User: The target is an ACT domain-containing protein from Acuticoccus sediminis: MNIIRFLSQDPTDDVMKVLGCLRRMNFALHDLTVTPGGGGRFRVRLEYEPDGILSADTFVARVATFHGIESVAASVVGSEEATLVAAPACGMAATARGAARGG
The starting minibinder is: PARRRIIRLEVGDWDAIPDDLLRAFLDFMQRYDATLSIVVRPEDELEGLVRSRVYRSEDGDEIIVRYFDPIDDDELLAEIAAAERLLA

Structure prediction before any mutation:
């Protein structure tokens, strides 16, 4: 079971885009939670299962490219460690592991 | 804060929620600073659980818990409208 978390100032648009991406990749949704995070931002948490053909990393990288989606973090259920995903606007997309970015 | 506003749906297939209805829940969530929770359960669990529960907090917050098989757009839109009346 995979988890992706991110922040959004426009969750109606951003959640619909992310769910559309999940659907096109034939990934299964298990849980979606959208919680007010203060400062005009909402915290989005999505539990999903990849289809075994496409990787969760591909989905996470694609979500990180969406305009307006911030602070993308990926993890696996049963793991305490989250992987921060750098925004691709800095060149090559990269998964930041063990490094703090922006705080 | 002590007040919580939670919209919760439990469905067998999240594709069964029409896009317009899902947008209505998200818009409500944004407007009223509420939490939206969608949980996908195995279809066999949902077959016997056609339920709609509305909980009202002591502070006037409303919690909507709904189990569907299948999703009824008009019923859910009416629940959103009722929740808006209680929160406004």
């Amino acid at each position: 079971m995979n988890i992706i978390r991110f922040l959004s100032q426009d969750p109606t648009d951003d959640v619909m885009k992310v769910l559309g991406c999940l659907r096109r990749m034939n990934f299964a949704l298990h849980d979606l939670t959208v919680t007010p995070g203060g400062g005009g931002r909402f915290r989005v948490r999505l539990e999903y299962e990849p289809d075994g053909i496409l990787s969760a990393d591909t989905f996470v990288a694609r979500v990180a490219t969406f305009h307006g989606i911030e602070s993308v973090a990926a993890s696996v259920v049963g793991s305490e460690e989250a992987t921060l995903v750098a925004a691709p606007a800095c060149g090559m997309a990269a998964t930041a592991r063990g490094a703090a970015r922006g705080g | 804060p002590a007040r919580r506003r939670i919209i919760r749906l439990e469905v067998g297939d999240w594709d069964a929620i029409p896009d317009d209805l899902l947008r209505a829940f998200l818009d409500f969530m944004q407007r009223y600073d509420a939490t939206l929770s969608i949980v996908v359960r195995p279809e066999d669990e949902l077959e016997g659980l056609v339920r709609s529960r509305v909980y009202r907090s002591e502070d006037g917050d409303e919690i909507i818990v709904r189990y569907f098989d299948p999703i009824d757009d008009d019923e859910l839109l009416a629940e959103i409208a009722a929740a808006e009346r209680l929160l406004a």

Model: All structures and outcomes here are computed predictions, and real binding may differ.

User: On the binder's second strand, S37 grazes target L32 and T33, while R41 has no lasting contact. Is S37T/R41A expected to bind less well?

Model: No, comparable binding is predicted. T37 stays peripheral and A41 makes no stable contact. Only improvements carry forward, so the start remains the running best.

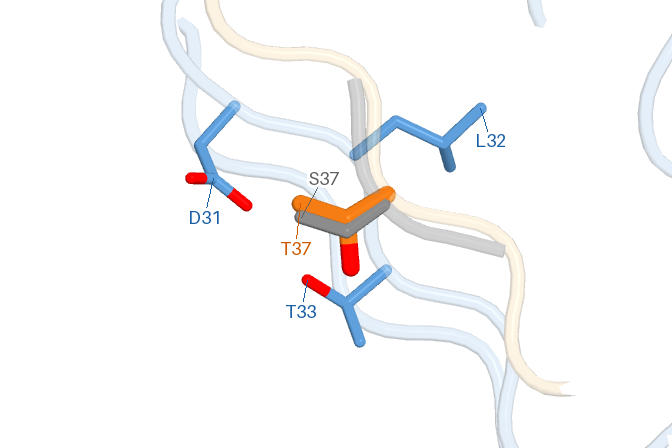
S37T near target D31, L32 and T33, with the old side chain gray, the new orange and target residues blue. Here and below, any dashes link polar atoms that lie close in one sampled model; the discussion ignores those that don't recur across predictions.

User: In the binder's first helix, D19 contacts target M16 and R23, while L26 rests against target T12, V15 and M16. Your verdict on D19N/L26K: tighter, looser or the same?

Model: Looser, as modelled. The pose shifts, N19 loses the salt bridge to target R23, and K26 meets target P11 and F42. Lysine probably suits leucine's nonpolar patch poorly.

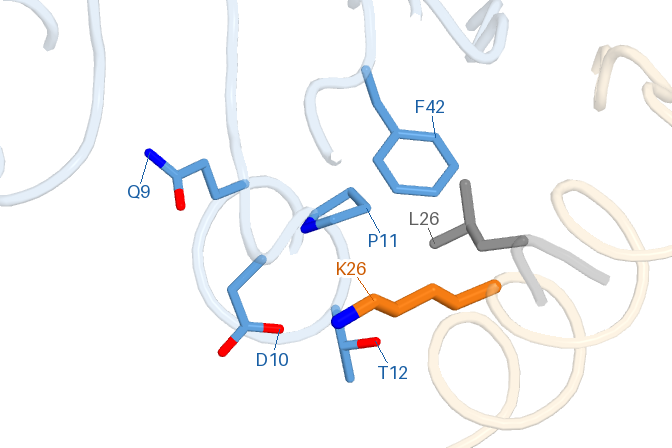
L26K near target P11, T12 and F42, with the old binder overlaid on the new pose.

User: Binder Q30 touches target P11 and F42 and hydrogen-bonds to T12; binder L36 pairs backbones with target V34. Q30Y/L36M: good idea or bad?

Model: Neither, really; predicted binding holds steady. Y30 keeps the packing without the hydrogen bond, and M36 preserves the pairing.

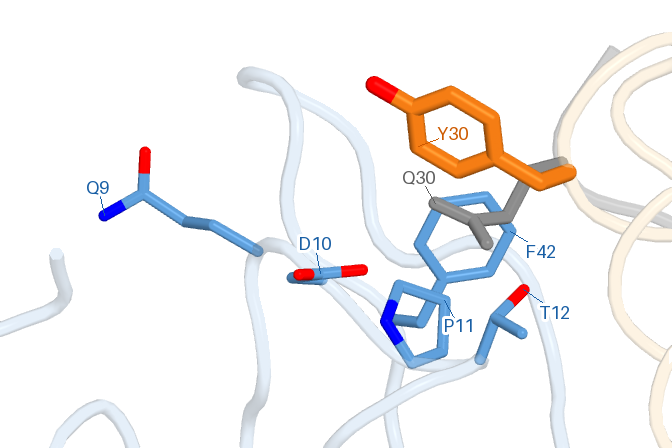
Q30Y beside target P11, T12 and F42.

User: Binder loop residue W14 covers target L19, R23 and L29; binder A34 and T35 skim the strand around target V34. Does W14F/A34K/T35I weaken or strengthen association?

Model: It weakens the predicted association. F14 loses target R23, K34 stays marginal, and I35 meets target T35. No single change can be blamed.

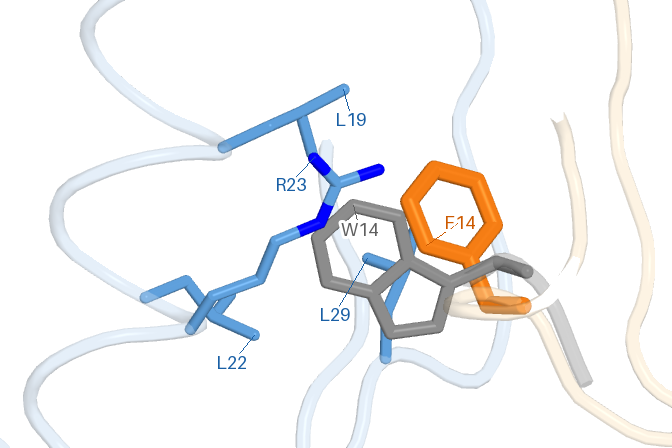
W14F beside target L19, R23 and L29.

User: Binder D27 hydrogen-bonds to target T12, and A34 brushes target V34, P36 and F42. Is D27Q/A34V enhancing, neutral or detrimental?

Model: Neutral for computed affinity. Q27 holds target T12 through packing and a backbone hydrogen bond, which may compensate. The new valine hardly engages.

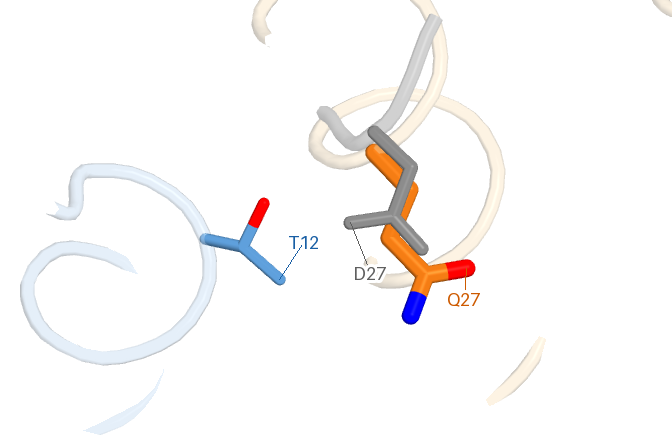
D27Q beside target T12.

User: Binder V40 touches target L29 and pairs backbones with H30, W14 also covers that leucine, and S37 is peripheral. Is W14P/S37T/V40P predicted to bind less well than the running best?

Model: No, similar binding is expected. P14 retains only target L29, and P40, lacking an amide hydrogen, loses the pairing. Binder D15 trades its salt bridge for a hydrogen bond to target L29's backbone, perhaps compensating.

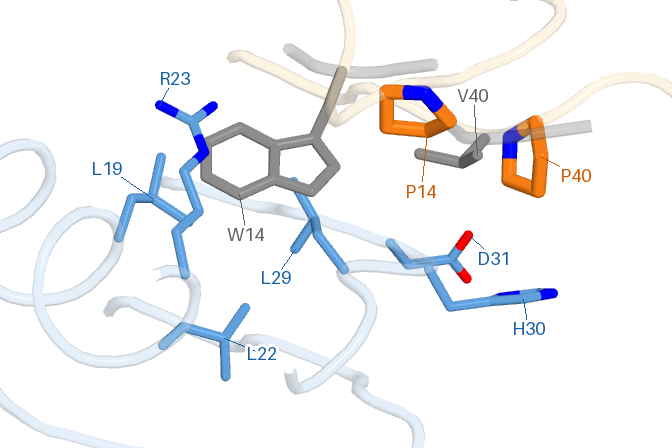
W14P and V40P near target L19, R23, L29 and H30.

User: Binder L26 sits against target T12, V15 and M16; I38 and V40 pair with target L32 and H30. L26S/I38V/V40M: tighter, looser or the same?

Model: Much looser, by prediction. Both strand positions keep their contacts, but S26 reaches only target T12, and several nearby polar links disappear. Losing leucine's hydrophobic bulk is the likeliest cause.

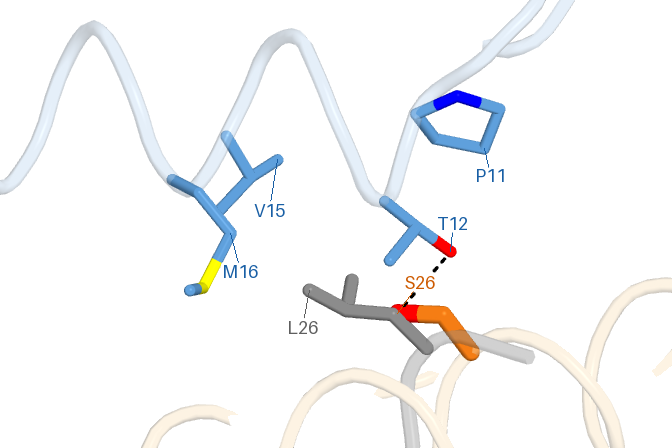
L26S beside target T12, V15 and M16.

User: Binder L22 and L26 share target M16, and loop residue D33 leans on target P36. L22E/L26G/D33A: good idea or bad?

Model: Bad idea; predicted binding drops. E22 takes over binder D19's salt bridge to target R23, G26 offers just a backbone hydrogen bond to target T12, and A33 scarcely reaches target P36. Stripping away hydrophobic packing probably hurts.

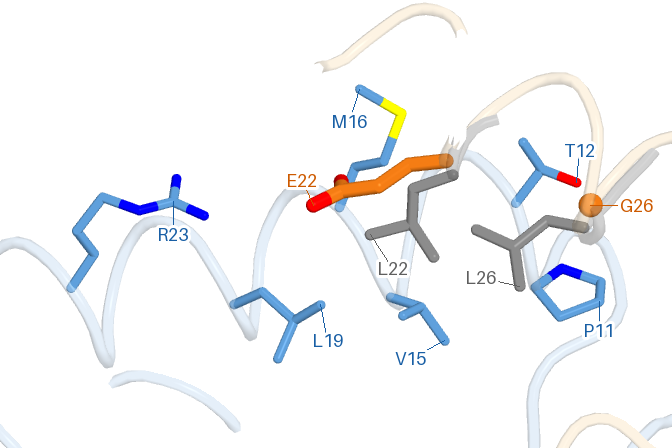
L26G and L22E near target T12, V15, M16 and R23.

User: Binder loop residue D15 forms a salt bridge with target R23, while S37 and V40 line the target's strand. Does D15S/S37T/V40P weaken or strengthen association?

Model: Neither, as modelled. S15 keeps target R23 through packing and a backbone hydrogen bond, T37 stays peripheral, and P40 touches target L29 and H30, apparently enough.

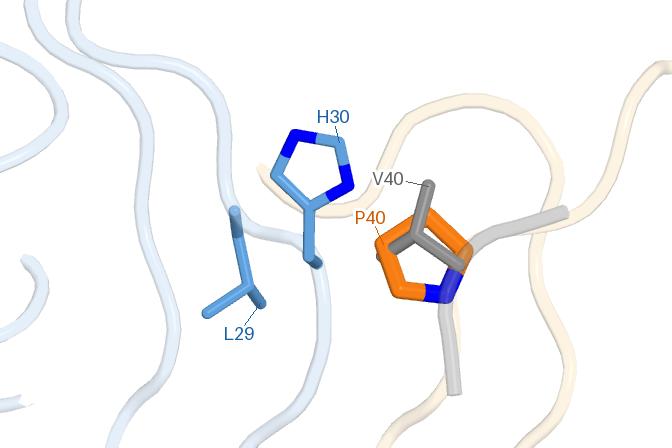
V40P beside target L29 and H30.

User: Binder R23 lies against target T12 and M16, and I38 against target L32. Is R23E/I38V enhancing, neutral or detrimental?

Model: Neutral, in the prediction. Both replacements keep those contacts, suggesting that binder position 23 needs no positive charge.

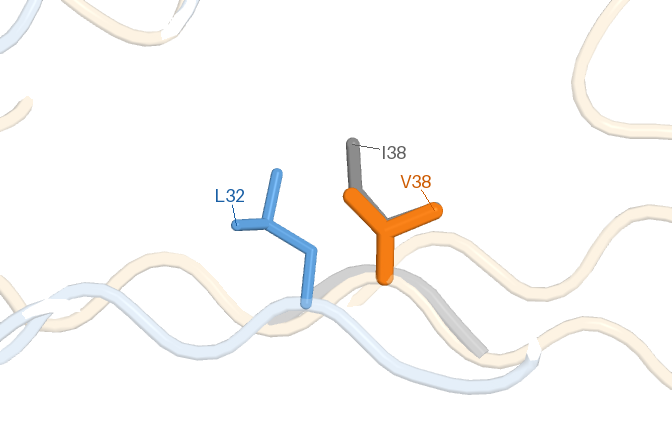
I38V beside target L32.

User: Binder D33 touches target P36, and I38 pairs with target L32. Is the D33M/I38L candidate expected to bind less well?

Model: No, comparable binding is expected. M33 additionally reaches target F42, without evident benefit, while L38 preserves both pairing and packing.

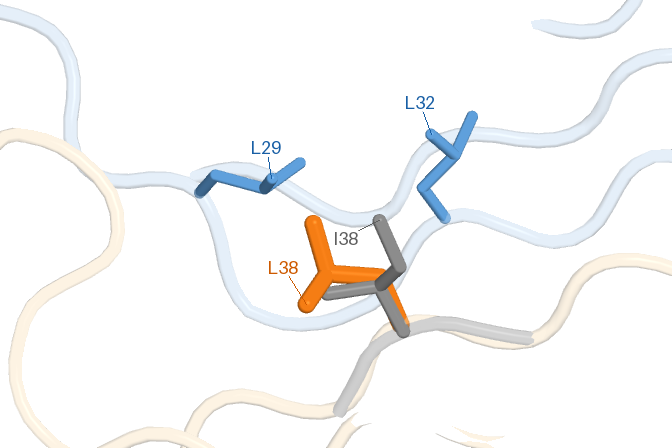
I38L beside target L29 and L32.

User: Binder R23 contacts target T12 and M16; M29, further along the helix, meets target P11, V34 and F42. R23S/M29R: tighter, looser or the same?

Model: Far looser, as computed. S23 nearly lets go, and although R29 keeps methionine's partners, binder Q30 loses target P11 and F42. Charge on this nonpolar patch may be costly, as may the shortened side chain at 23.

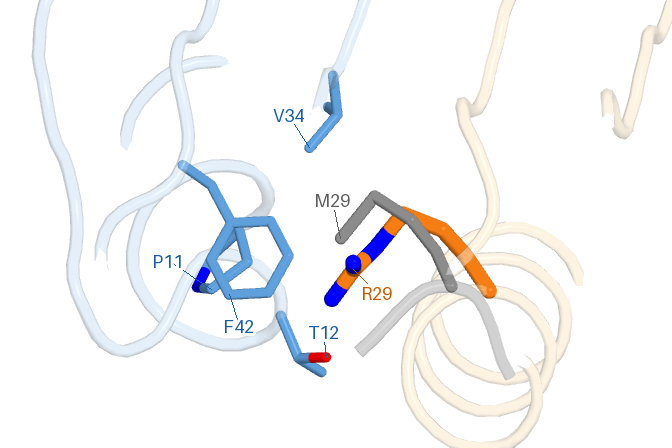
M29R beside target P11, V34 and F42.

User: Binder D15 bridges to target R23, while E79, in the second helix, has no lasting contact. D15S/E79D: good idea or bad?

Model: Good idea; predicted affinity rises, and this candidate becomes the running best. S15 only grazes target R23 and D79 stays unengaged, so the contacts don't explain the gain.

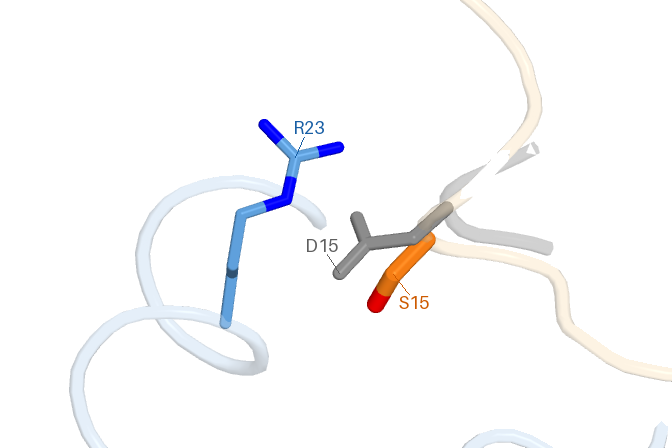
D15S beside target R23.

User: Binder W14 now covers target L19, L22, R23 and L29; M29 meets target V34 and F42; loop residue G48 is unengaged. Does W14P/M29Q/G48R weaken or strengthen association?

Model: It strengthens the modelled association, and all three changes join the running best. P14 keeps target L29, Q29 keeps methionine's partners, and R48 stays unengaged. Binder L22 gains target L19 and binder Q30 hydrogen-bonds to target D10, which may help, though no change earns sole credit.

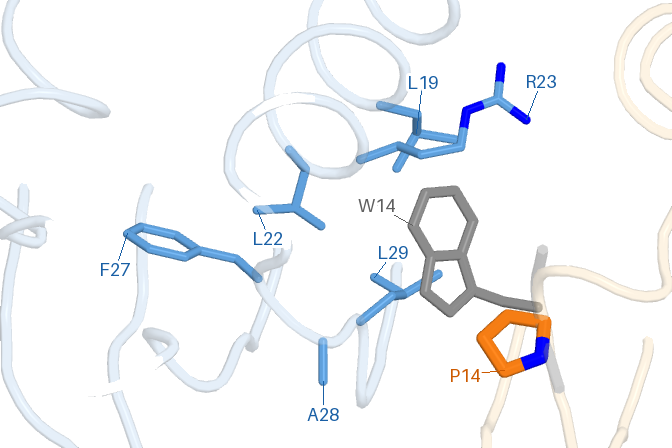
W14P near target L19, L22, R23 and L29.

User: Binder D27 hydrogen-bonds to target T12, binder T35 skims the target's strand, and first-strand L9 has no stable contact. Is L9I/D27R/T35V enhancing, neutral or detrimental?

Model: Strongly detrimental to predicted affinity. R27 keeps only a backbone hydrogen bond to target T12, and I9 stays unengaged. V35 meets target T35, while binder L36 loses its packing against target V34. Either loss could contribute.

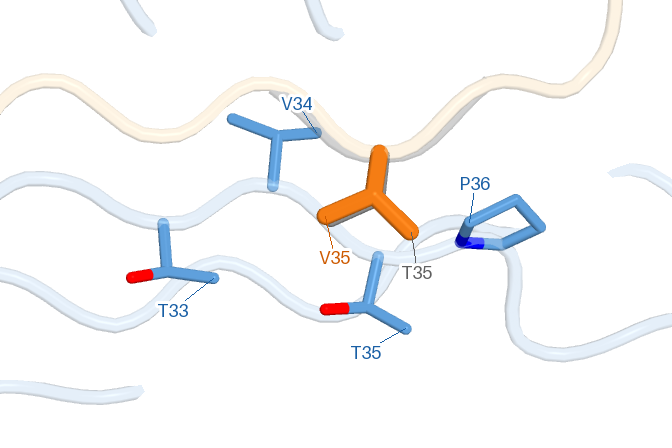
T35V beside target T33, V34, T35 and P36.

User: Binder L22 rests on target M16 and L19, and binder T35 brushes target T33 through P36. L22Q/T35V: tighter, looser or the same?

Model: Much looser, by prediction, with the binder's placement too uncertain to read contacts. A polar glutamine may spoil hydrophobic packing, but T35V, shared with the previous candidate, is also suspect.

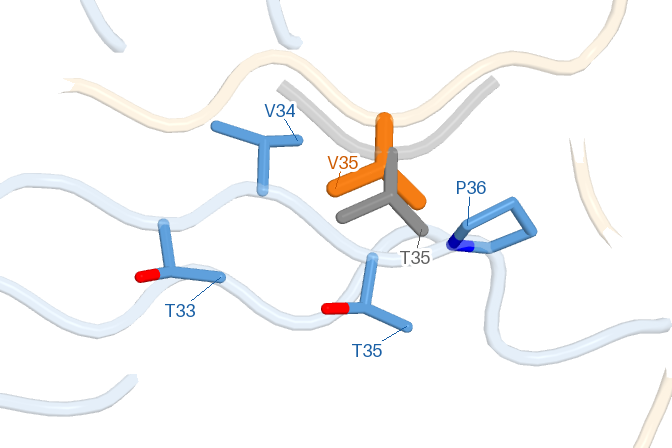
T35V near target T33 through P36, with the variant overlaid on the earlier pose.

User: Binder S37 grazes target L32, V39 grazes target H30 and D31, and V40 holds target L29 and H30. S37Q/V39R/V40P: good idea or bad?

Model: Neither; expected binding holds steady. Q37 and R39 remain marginal. P40 retains only packing against target H30, perhaps offset by binder P14 reaching that histidine and S15 bonding to target L29's backbone.

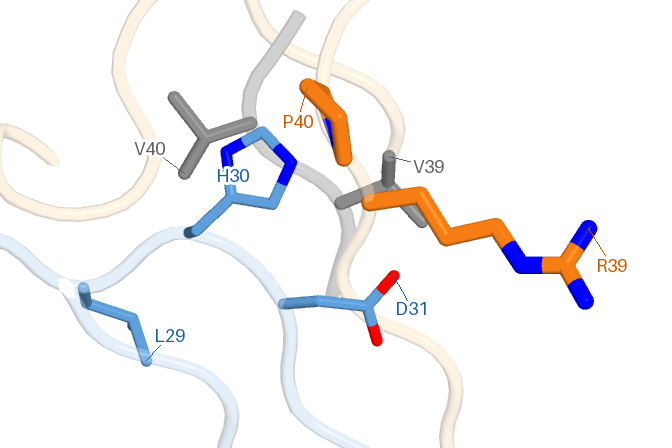
V40P and V39R beside target L29, H30 and D31.

User: Binder F25, in the first helix, has no lasting target contact, while V40 pairs with target H30. Does F25A/V40P weaken or strengthen association?

Model: It weakens it, in the prediction. P40 behaves as in the previous candidate, and A25 stays unengaged. Since V40P is tolerated elsewhere, F25A is the likelier cause, perhaps by loosening the binder's own core.

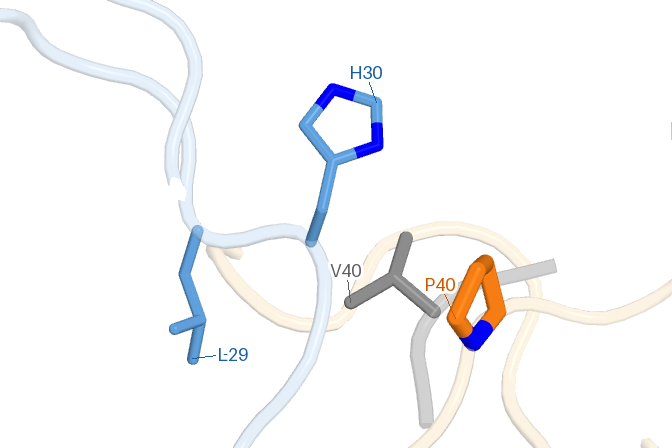
V40P beside target L29 and H30.

User: Which design is best overall?

Model: The one carrying W14P/D15S/M29Q/G48R/E79D, with a confidently modelled interface and far better predicted binding than the start: PARRRIIRLEVGDPSAIPDDLLRAFLDFQQRYDATLSIVVRPEDELERLVRSRVYRSEDGDEIIVRYFDPIDDDELLADIAAAERLLA

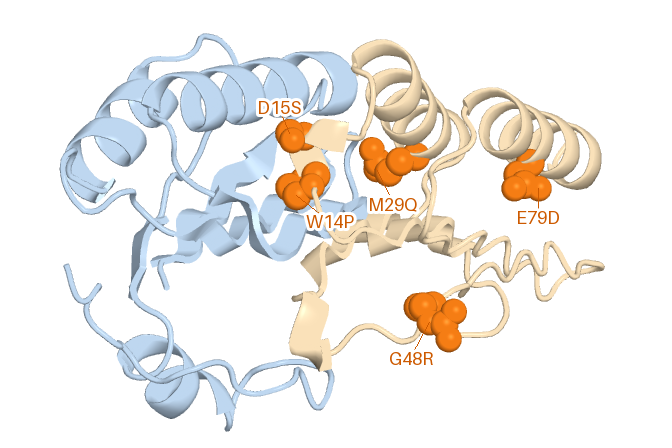
The final complex, with the target pale blue, the binder pale orange and changed side chains as orange spheres.

User: What does this target want from a binder?

Model: The predictions favor a strand paired with the target's strand, and a helix covering the neighboring nonpolar surface. Binder positions 36, 38 and 40 pair backbones with target V34, L32 and H30. They accept the other aliphatic side chains tried, and position 40 even tolerates proline.

On the helix, the predictions favor leucines at 22 and 26 over target V15, M16 and L19, and uncharged methionine or glutamine at 29 against target V34 and F42. Polar links surround these: binder D19 to target R23, D27 to target T12, and Q30 to target D10 and T12. Positions 14 and 15 need neither tryptophan nor a salt bridge.

Although the changes come in combinations, the predictions argue against polar or tiny residues at binder positions 22 and 26, arginine at 27 or 29, valine or isoleucine at 35, and shrinking F25.